# Designing a nanobody against the bacterial lichenan-specific phosphotransferase enzyme IIA component

Target sequence: MEELEMQIMNIIVNAGDCKNHAYEALKKAKEKKYEEAEKEMELAEDAIARAHDYQTAMIQKEASGEKVEFSVLFVHAQDHLMTTMSEKNLIQEIIELRKSINC

Starting nanobody, numbered sequentially along the chain: DVQLVESGGGLVQPGGSLRLSCAASESIASDAWMAWYRQGPGEQRELVAVIFGNGRTIYADSVKGRFTISRDNAKNMVYLLMSNLRPEDTAVYYCNRLGEGPWGQGTQVTVSS

The two are predicted to dock like this:
């Protein structure tokens, strides 16, 4: 039970890391530091990939016959992951727009 | 908005104990989820312990039974009591709200014989 909750927490943690890097990338893009913005977006991509790895690990436990208990906490972590991915994708588009406008 | 400052690290022998402190610059919401993380040399930051608003706690397997997270909302403090320390516990320790940044400077814990 506690091991499962730690995996759920790690989804939240890594999704949060993604969000932080994505917004830092946007800040860099506003300052016209596009190379730095790209580096931050790469870190955001790495973070969301880690969050997906924790999600995949839970799916694999269920497939192996281990009981995976549904909880409101898990649902919250999935919401956080999905909303963060949407924000990251929109921020990427905003950065590309700013680059095209400012050369 | 809330700044978090970690302290209490140092050099300790294996089997020793340390208490880390995390001071918040202003009141932490009583239902906020607080956590300790650590980052070893060349490693990614990993989650060590979580304390929920209701005082419930969870721990990484590597520290379960040796570390205790606690909070004192009246003092805007979060603590990590570390006992039976091992060389693999050597890391910079960070405190934050679960899943949030930015990160403070952390506090170095070094366990060596």
């Amino acid at each position: 039970m506690e091991e499962l909750e730690m995996q759920i927490m790690n989804i939240i943690v890594n999704a949060g890391d993604c969000k932080n890097h994505a917004y830092e990338a946007l800040k860099k893009a506003k300052e016209k530091k596009y190379e730095e913005a790209e580096k931050e977006m790469e870190l955001a991509e790495d973070a969301i990939a880690r969050a997906h790895d924790y999600q995949t690990a839970m799916i694999q436990k269920e497939a192996s016959g281990e009981k995976v208990e549904f909880s409101v906490l898990f649902v919250h972590a999935q919401d956080h992951l999905m909303t963060t991915m949407s924000e990251k994708n929109l921020i990427q588009e905003i950065i590309e727009l700013r680059k095209s406008i400012n050369c | 908005d809330v700044q978090l400052v970690e302290s209490g690290g140092g050099l300790v022998q294996p089997g020793g104990s340390l208490r880390l402190s995390c001071a918040a610059s202003e009141s932490i919401a009583s239902d906020a989820w607080m956590a300790w993380y650590r980052q070893g040399p060349g490693e990614q930051r990993e989650l060590v312990a979580v304390i929920f608003g209701n005082g419930r706690t969870i721990y990484a397997d590597s520290v379960k039974g040796r570390f205790t997270i606690s909070r004192d909302n009246a003092k805007n403090m979060v603590y990590l009591l570390m006992s039976n320390l091992r060389p693999e516990d050597t890391a910079v320790y960070y405190c934050n709200r679960l899943g949030e940044g930015p990160w403070g400077q952390g506090t170095q814990v070094t366990v060596s014989s």

All structures and outcomes here are computed predictions, and none has been confirmed by experiment.

## L98I

Q: The starting nanobody has no reliably modelled position on the target. What happens when Leu98 in its CDR3 becomes isoleucine?

A: Predicted binding improves, and this becomes the working design. Ile98 rests against target Met9 and Ile12, so its earlier-branching side chain may fit that hydrophobic patch better.

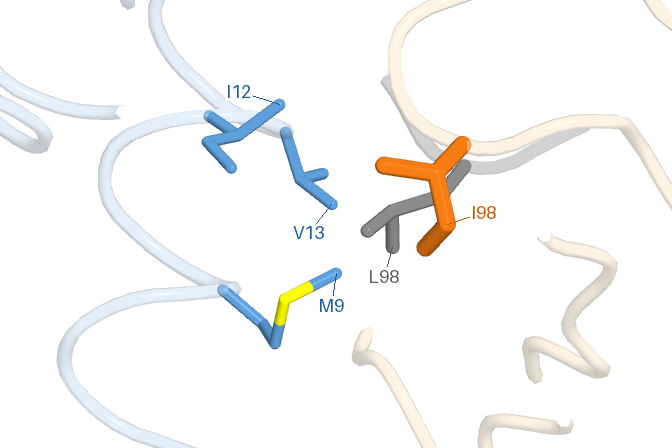
L98I beside target Met9, Ile12 and Val13, with the old side chain gray, the new one orange and target residues blue. Throughout, dashed lines are the polar contacts of just the one model drawn; only those that persist from model to model count as bonds in the text.

## R56Q/G101P

Q: In CDR2, Arg56 forms a salt bridge with target Glu5, while Gly101 in CDR3 grazes target Asn20. How do glutamine and proline fare in their places?

A: Predicted binding is greatly reduced, and the variant cannot be placed reliably. Neutral glutamine cannot keep the salt bridge, a plausible cause, although proline may contribute.

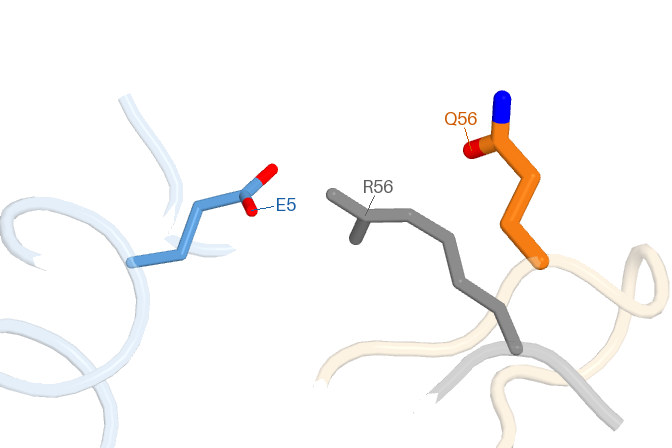
R56Q beside target Glu5.

## I58N

Q: Ile58 in CDR2 lies against target Glu2, Glu5 and Met6. What does a polar asparagine do here?

A: It reduces predicted binding. Asn58 hydrogen-bonds to Glu5 and the Glu2 backbone while still touching Glu2 and Met6. Binder Phe52 gains contact with Glu5, but binder Tyr59 loses its backbone hydrogen bond to Glu2. The new bonds may not repay that loss and the smaller hydrophobic surface.

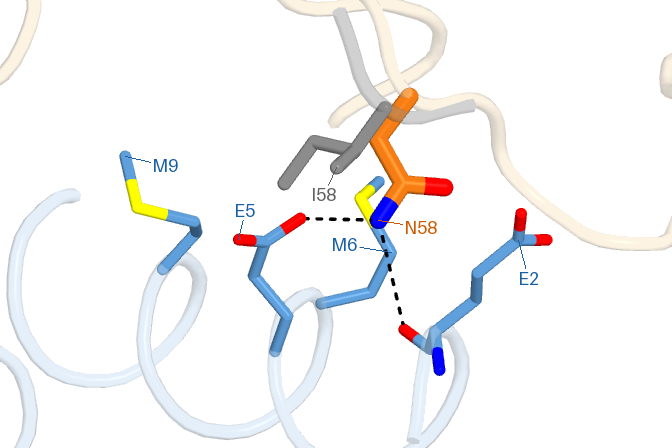
I58N among target Glu2, Glu5, Met6 and Met9.

## I58N/Y59R/G101R

Q: Suppose I58N comes with arginines replacing binder Tyr59, whose backbone bonds to target Glu2, and Gly101, which grazes target Asn20. What follows?

A: Predicted binding is improved, and all three replacements join the working design. Asn58 hydrogen-bonds to target Glu5 and contacts Met6, Arg59 brushes Met6, and Arg101 lies against Asn20. Binder Phe52 gains contact with Glu5, while binder Lys64 loses its salt bridge to Glu2. Since I58N alone is unfavorable, the gain probably involves one or both arginines.

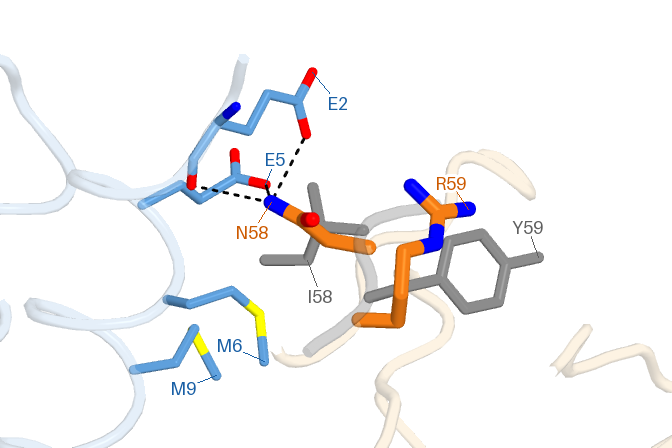
I58N and Y59R with target Glu2, Glu5, Met6 and Met9.

## R56Y/N58D

Q: Binder Arg56 and Asn58 both engage target Glu5, and Asn58 also touches Met6. What if they become tyrosine and aspartate?

A: Predicted binding falls sharply, with no dependable model of the complex. Removing a positive charge and adding a negative one beside Glu5 probably turns attraction into repulsion.

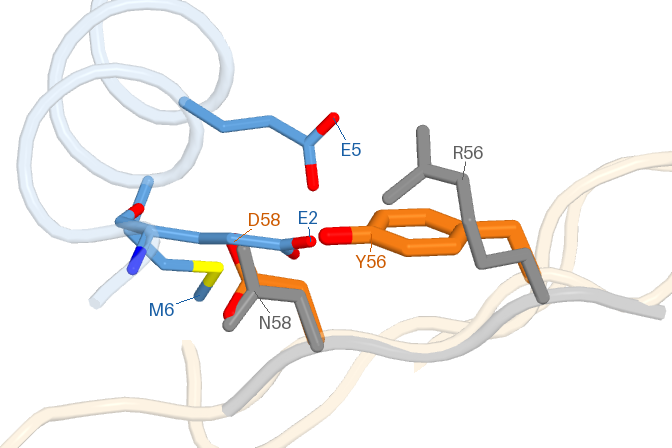
R56Y/N58D overlaid on the working design's pose, with target Glu2, Glu5 and Met6.

## V50L/F52W/R59K

Q: In CDR2, Val50 skims target Met6 and Met9, Phe52 presses on Glu5 and Met9, and Arg59 brushes Met6. How do leucine, tryptophan and lysine compare?

A: They greatly reduce predicted binding and leave the nanobody's placement uncertain. The larger side chains at 50 and 52 may crowd the methionines, though no replacement is tested separately.

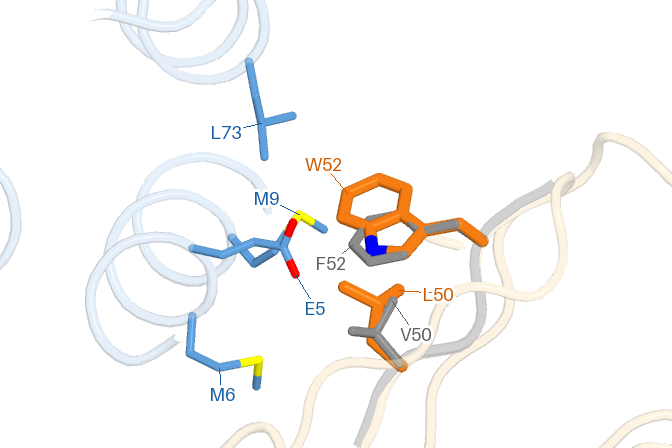
V50L and F52W overlaid on the working design's pose, with target Glu5, Met6, Met9 and Leu73.

## W33Y/T57K/R101N

Q: Trp33 in CDR1 covers target Met9 and Leu73, Thr57 in CDR2 has no lasting contact, and binder Arg101 meets target Asn20. What comes of tyrosine, lysine and asparagine there?

A: A large reduction in predicted binding follows. Tyr33 keeps Met9 but loses Leu73, Lys57 finds no steady partner, and Asn101 makes a backbone hydrogen bond to Asn20. Binder Val50, Phe52 and Arg59 gain contacts with target Met9, Leu73 and Glu2, respectively. These may not offset losing the broad tryptophan ring or Arg101's charge.

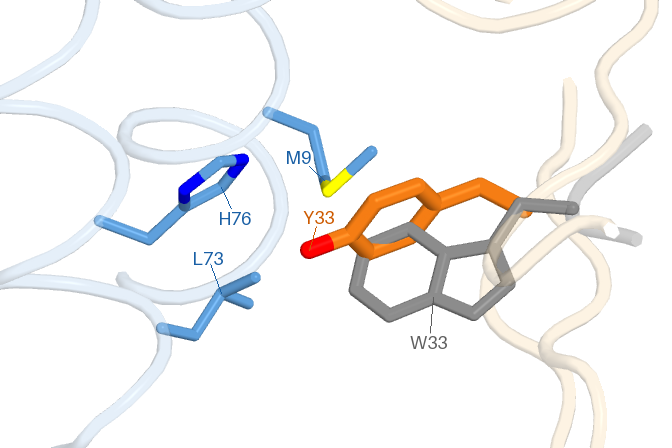
W33Y beside target Met9, Leu73 and His76.

## W33F/F52L

Q: Binder Trp33 and Phe52 share target Met9, and also reach Leu73 and Glu5, respectively. What if they shrink to phenylalanine and leucine?

A: Predicted binding is much reduced, and no trustworthy arrangement emerges. Both positions stay hydrophobic, which suggests that size or shape matters around Met9.

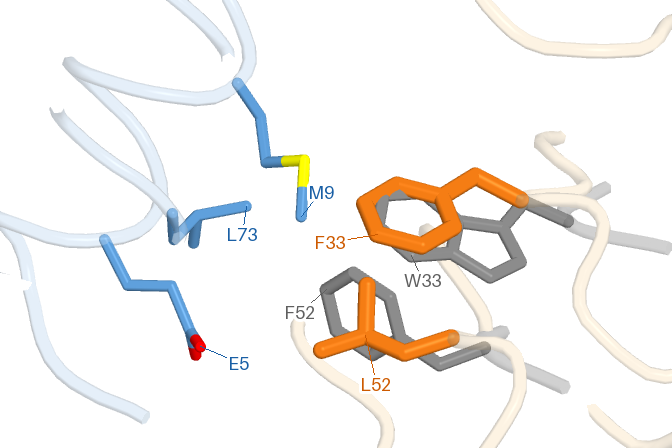
W33F/F52L with target Glu5, Met9 and Leu73.

## V50L/R101E

Q: Binder Val50 lightly touches target Met6 and Met9, and Arg101 rests on target Asn20. What do leucine and glutamate bring?

A: Predicted binding drops steeply, and the complex is poorly defined. Glutamate may be repelled by nearby target Asp17, but V50L, shared with an earlier unfavorable variant, could also be responsible.

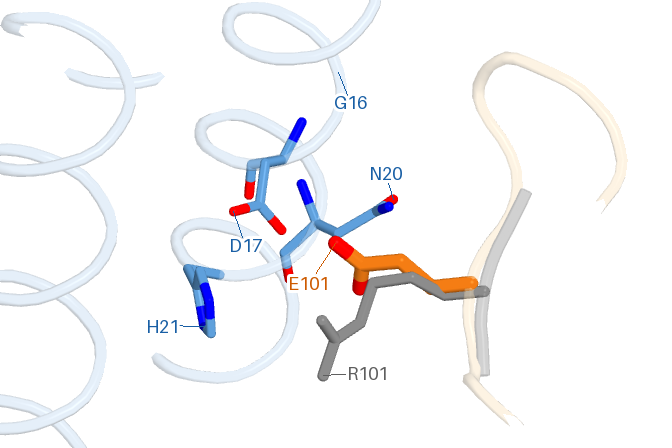
R101E overlaid on the working design's pose, with target Gly16, Asp17, Asn20 and His21.

## N58D/E100A

Q: Binder Asn58 contacts target Glu5 and Met6, while Glu100 in CDR3 just reaches target Asn20. How does the design respond to aspartate and alanine?

A: Its predicted binding is greatly reduced, with no reliable placement. Net charge is unchanged, so an acid facing Glu5 is a likely problem, although E100A cannot be excluded.

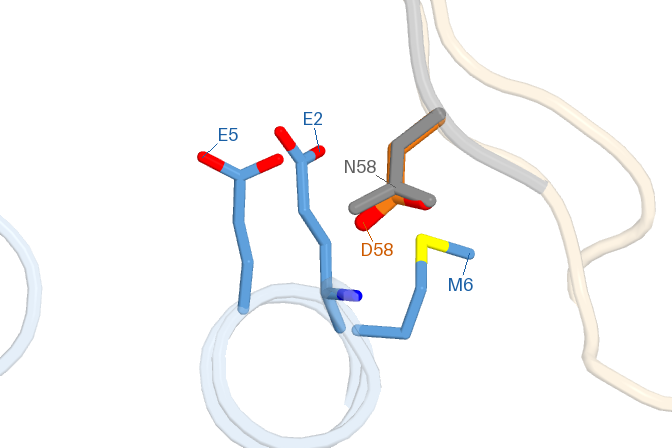
N58D overlaid on the working design's pose, with target Glu2, Glu5 and Met6.

## R56K/N58W/G99Y

Q: Binder Arg56 and Asn58 hold target Glu5, and Gly99 in CDR3 skims target Asn20. What about lysine, tryptophan and tyrosine?

A: Together they strongly reduce predicted binding, leaving no credible pose. Lysine keeps the charge but may miss arginine's geometry, and either new ring may lack room.

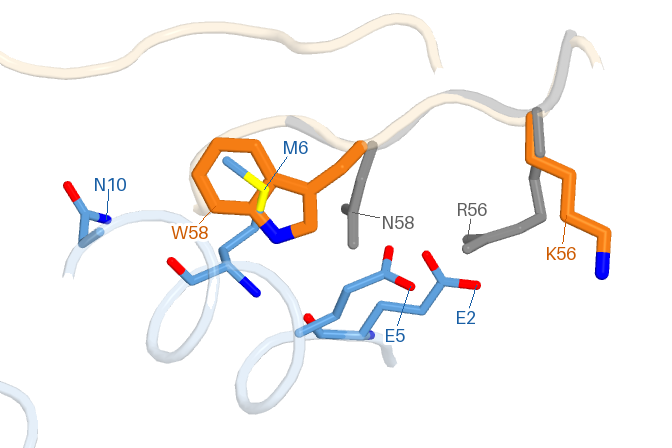
R56K and N58W overlaid on the working design's pose, with target Glu2, Glu5, Met6 and Asn10.

## E100H

Q: Binder Glu100 makes only glancing contact with target Asn20. What is the effect of histidine?

A: Predicted binding is reduced. His100 touches Asn20 just as lightly, and binder Lys64 regains its salt bridge to target Glu2, so the contacts do not explain the result.

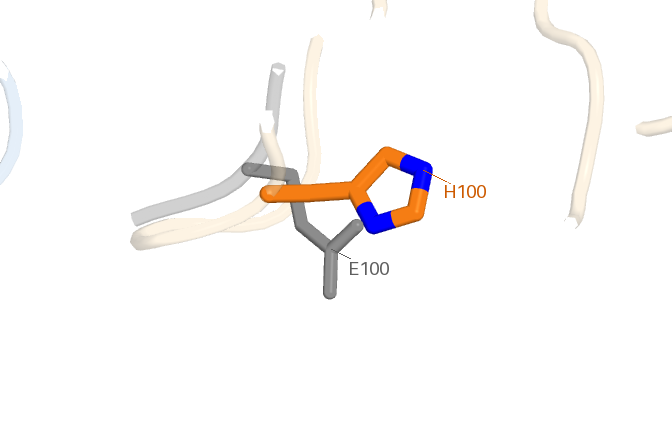
E100H, with no target residue close enough to draw.

## W33V/R59L

Q: Binder Trp33 spans target Met9 and Leu73, and Arg59 brushes target Met6. What happens with valine and leucine?

A: Predicted binding is far lower. Val33 loses Leu73 and scarcely reaches Met9, Leu59 still brushes Met6, and binder Lys64 again pairs with target Glu2. The lost ring is the likeliest cause, though Trp33 is not replaced alone.

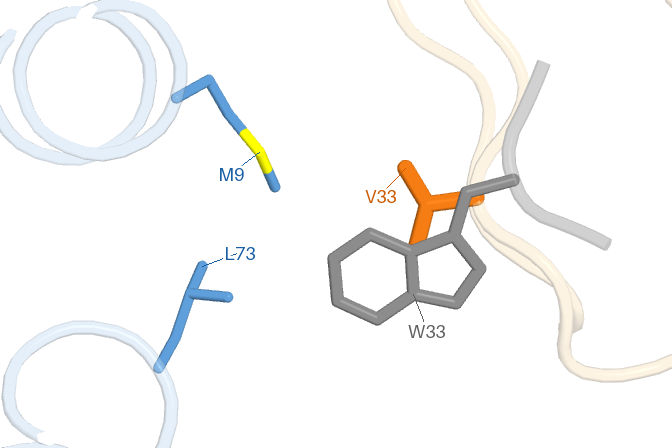
W33V beside target Met9 and Leu73.

## R101P

Q: Binder Arg101 lies along target Asn20. How does proline do in its place?

A: It reduces predicted binding, although Pro101 keeps the Asn20 contact. Arginine's charge may matter near target Asp17, or proline may constrain the loop unfavorably.

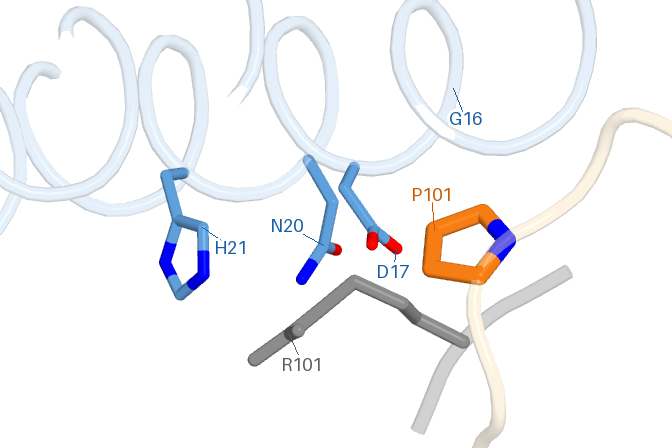
R101P with target Gly16, Asp17, Asn20 and His21.

## R56Y

Q: Binder Arg56 pairs with target Glu5. What if tyrosine there is the only replacement?

A: Predicted binding is greatly reduced, and the nanobody has no dependable position. This isolates the importance of Arg56, most likely through a salt bridge that tyrosine cannot form.

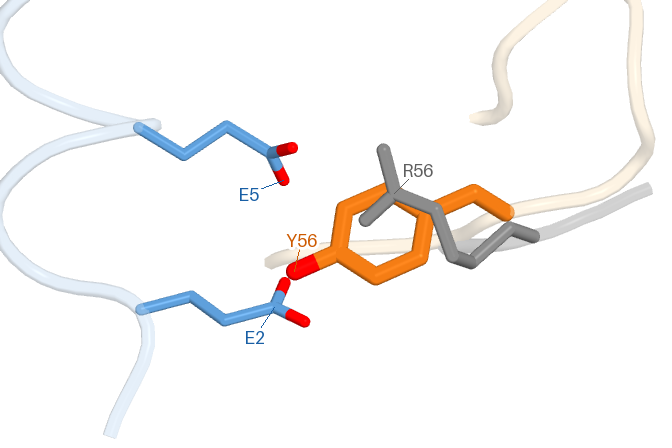
R56Y overlaid on the working design's pose, with target Glu2 and Glu5.

## A29P/G99N

Q: Ala29 in CDR1 has no persistent target contact, and binder Gly99 grazes target Asn20. What do proline and asparagine change?

A: They improve predicted binding, and both are kept. Asn99 nestles against target Ile12 and hydrogen-bonds to its backbone, while binder Tyr37 loses contact with target Val13. The new bond may explain the gain, though Pro29, still without a steady partner, could help by stiffening CDR1.

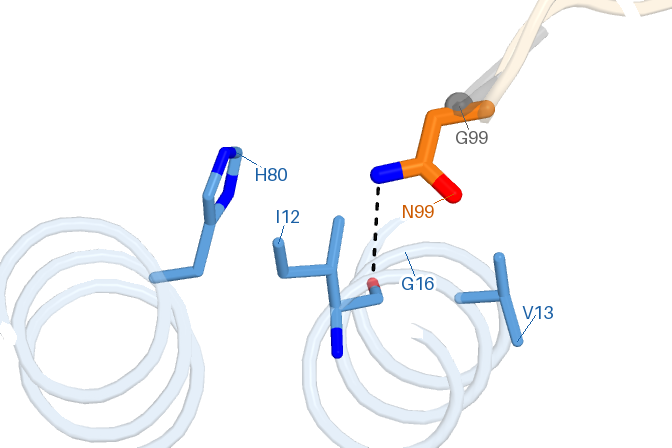
G99N with target Ile12, Val13, Gly16 and His80.

## What this target wants from a binder

The best design carries A29P/I58N/Y59R/L98I/G99N/G101R. Its predicted binding is greatly improved over the start, and its interface is modelled with moderate confidence.

Final sequence: DVQLVESGGGLVQPGGSLRLSCAASESIPSDAWMAWYRQGPGEQRELVAVIFGNGRTNRADSVKGRFTISRDNAKNMVYLLMSNLRPEDTAVYYCNRINERPWGQGTQVTVSS

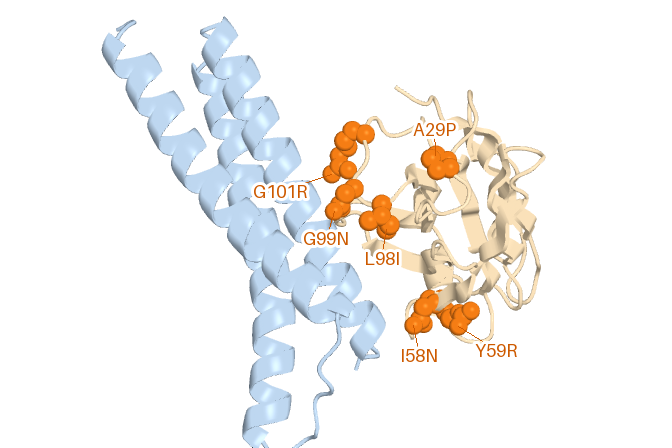
The final complex, with the target pale blue, the binder pale orange and side chains that differ from the start as orange spheres.

The predictions favor hydrophobic cover around target Met9, supplied by the binder's aromatic Trp33 and Phe52, branched Ile98 and framework Leu47. Around that patch they favor positive charges facing acids, with binder Arg56 bridging to target Glu5 and binder Arg101 to target Asp17.

Neutral amides add hydrogen bonds: binder Asn58 to target Glu3 and Glu5, and binder Asn99 to the backbone of target Ile12. Each has appeared in an improved variant only alongside other replacements.

The predictions disfavor losing Arg56, or placing histidine at binder position 100 or proline at 101. Less certainly, because the evidence comes from combined replacements, they also disfavor acids at 58 or 101, smaller side chains at 33, and added bulk at 50.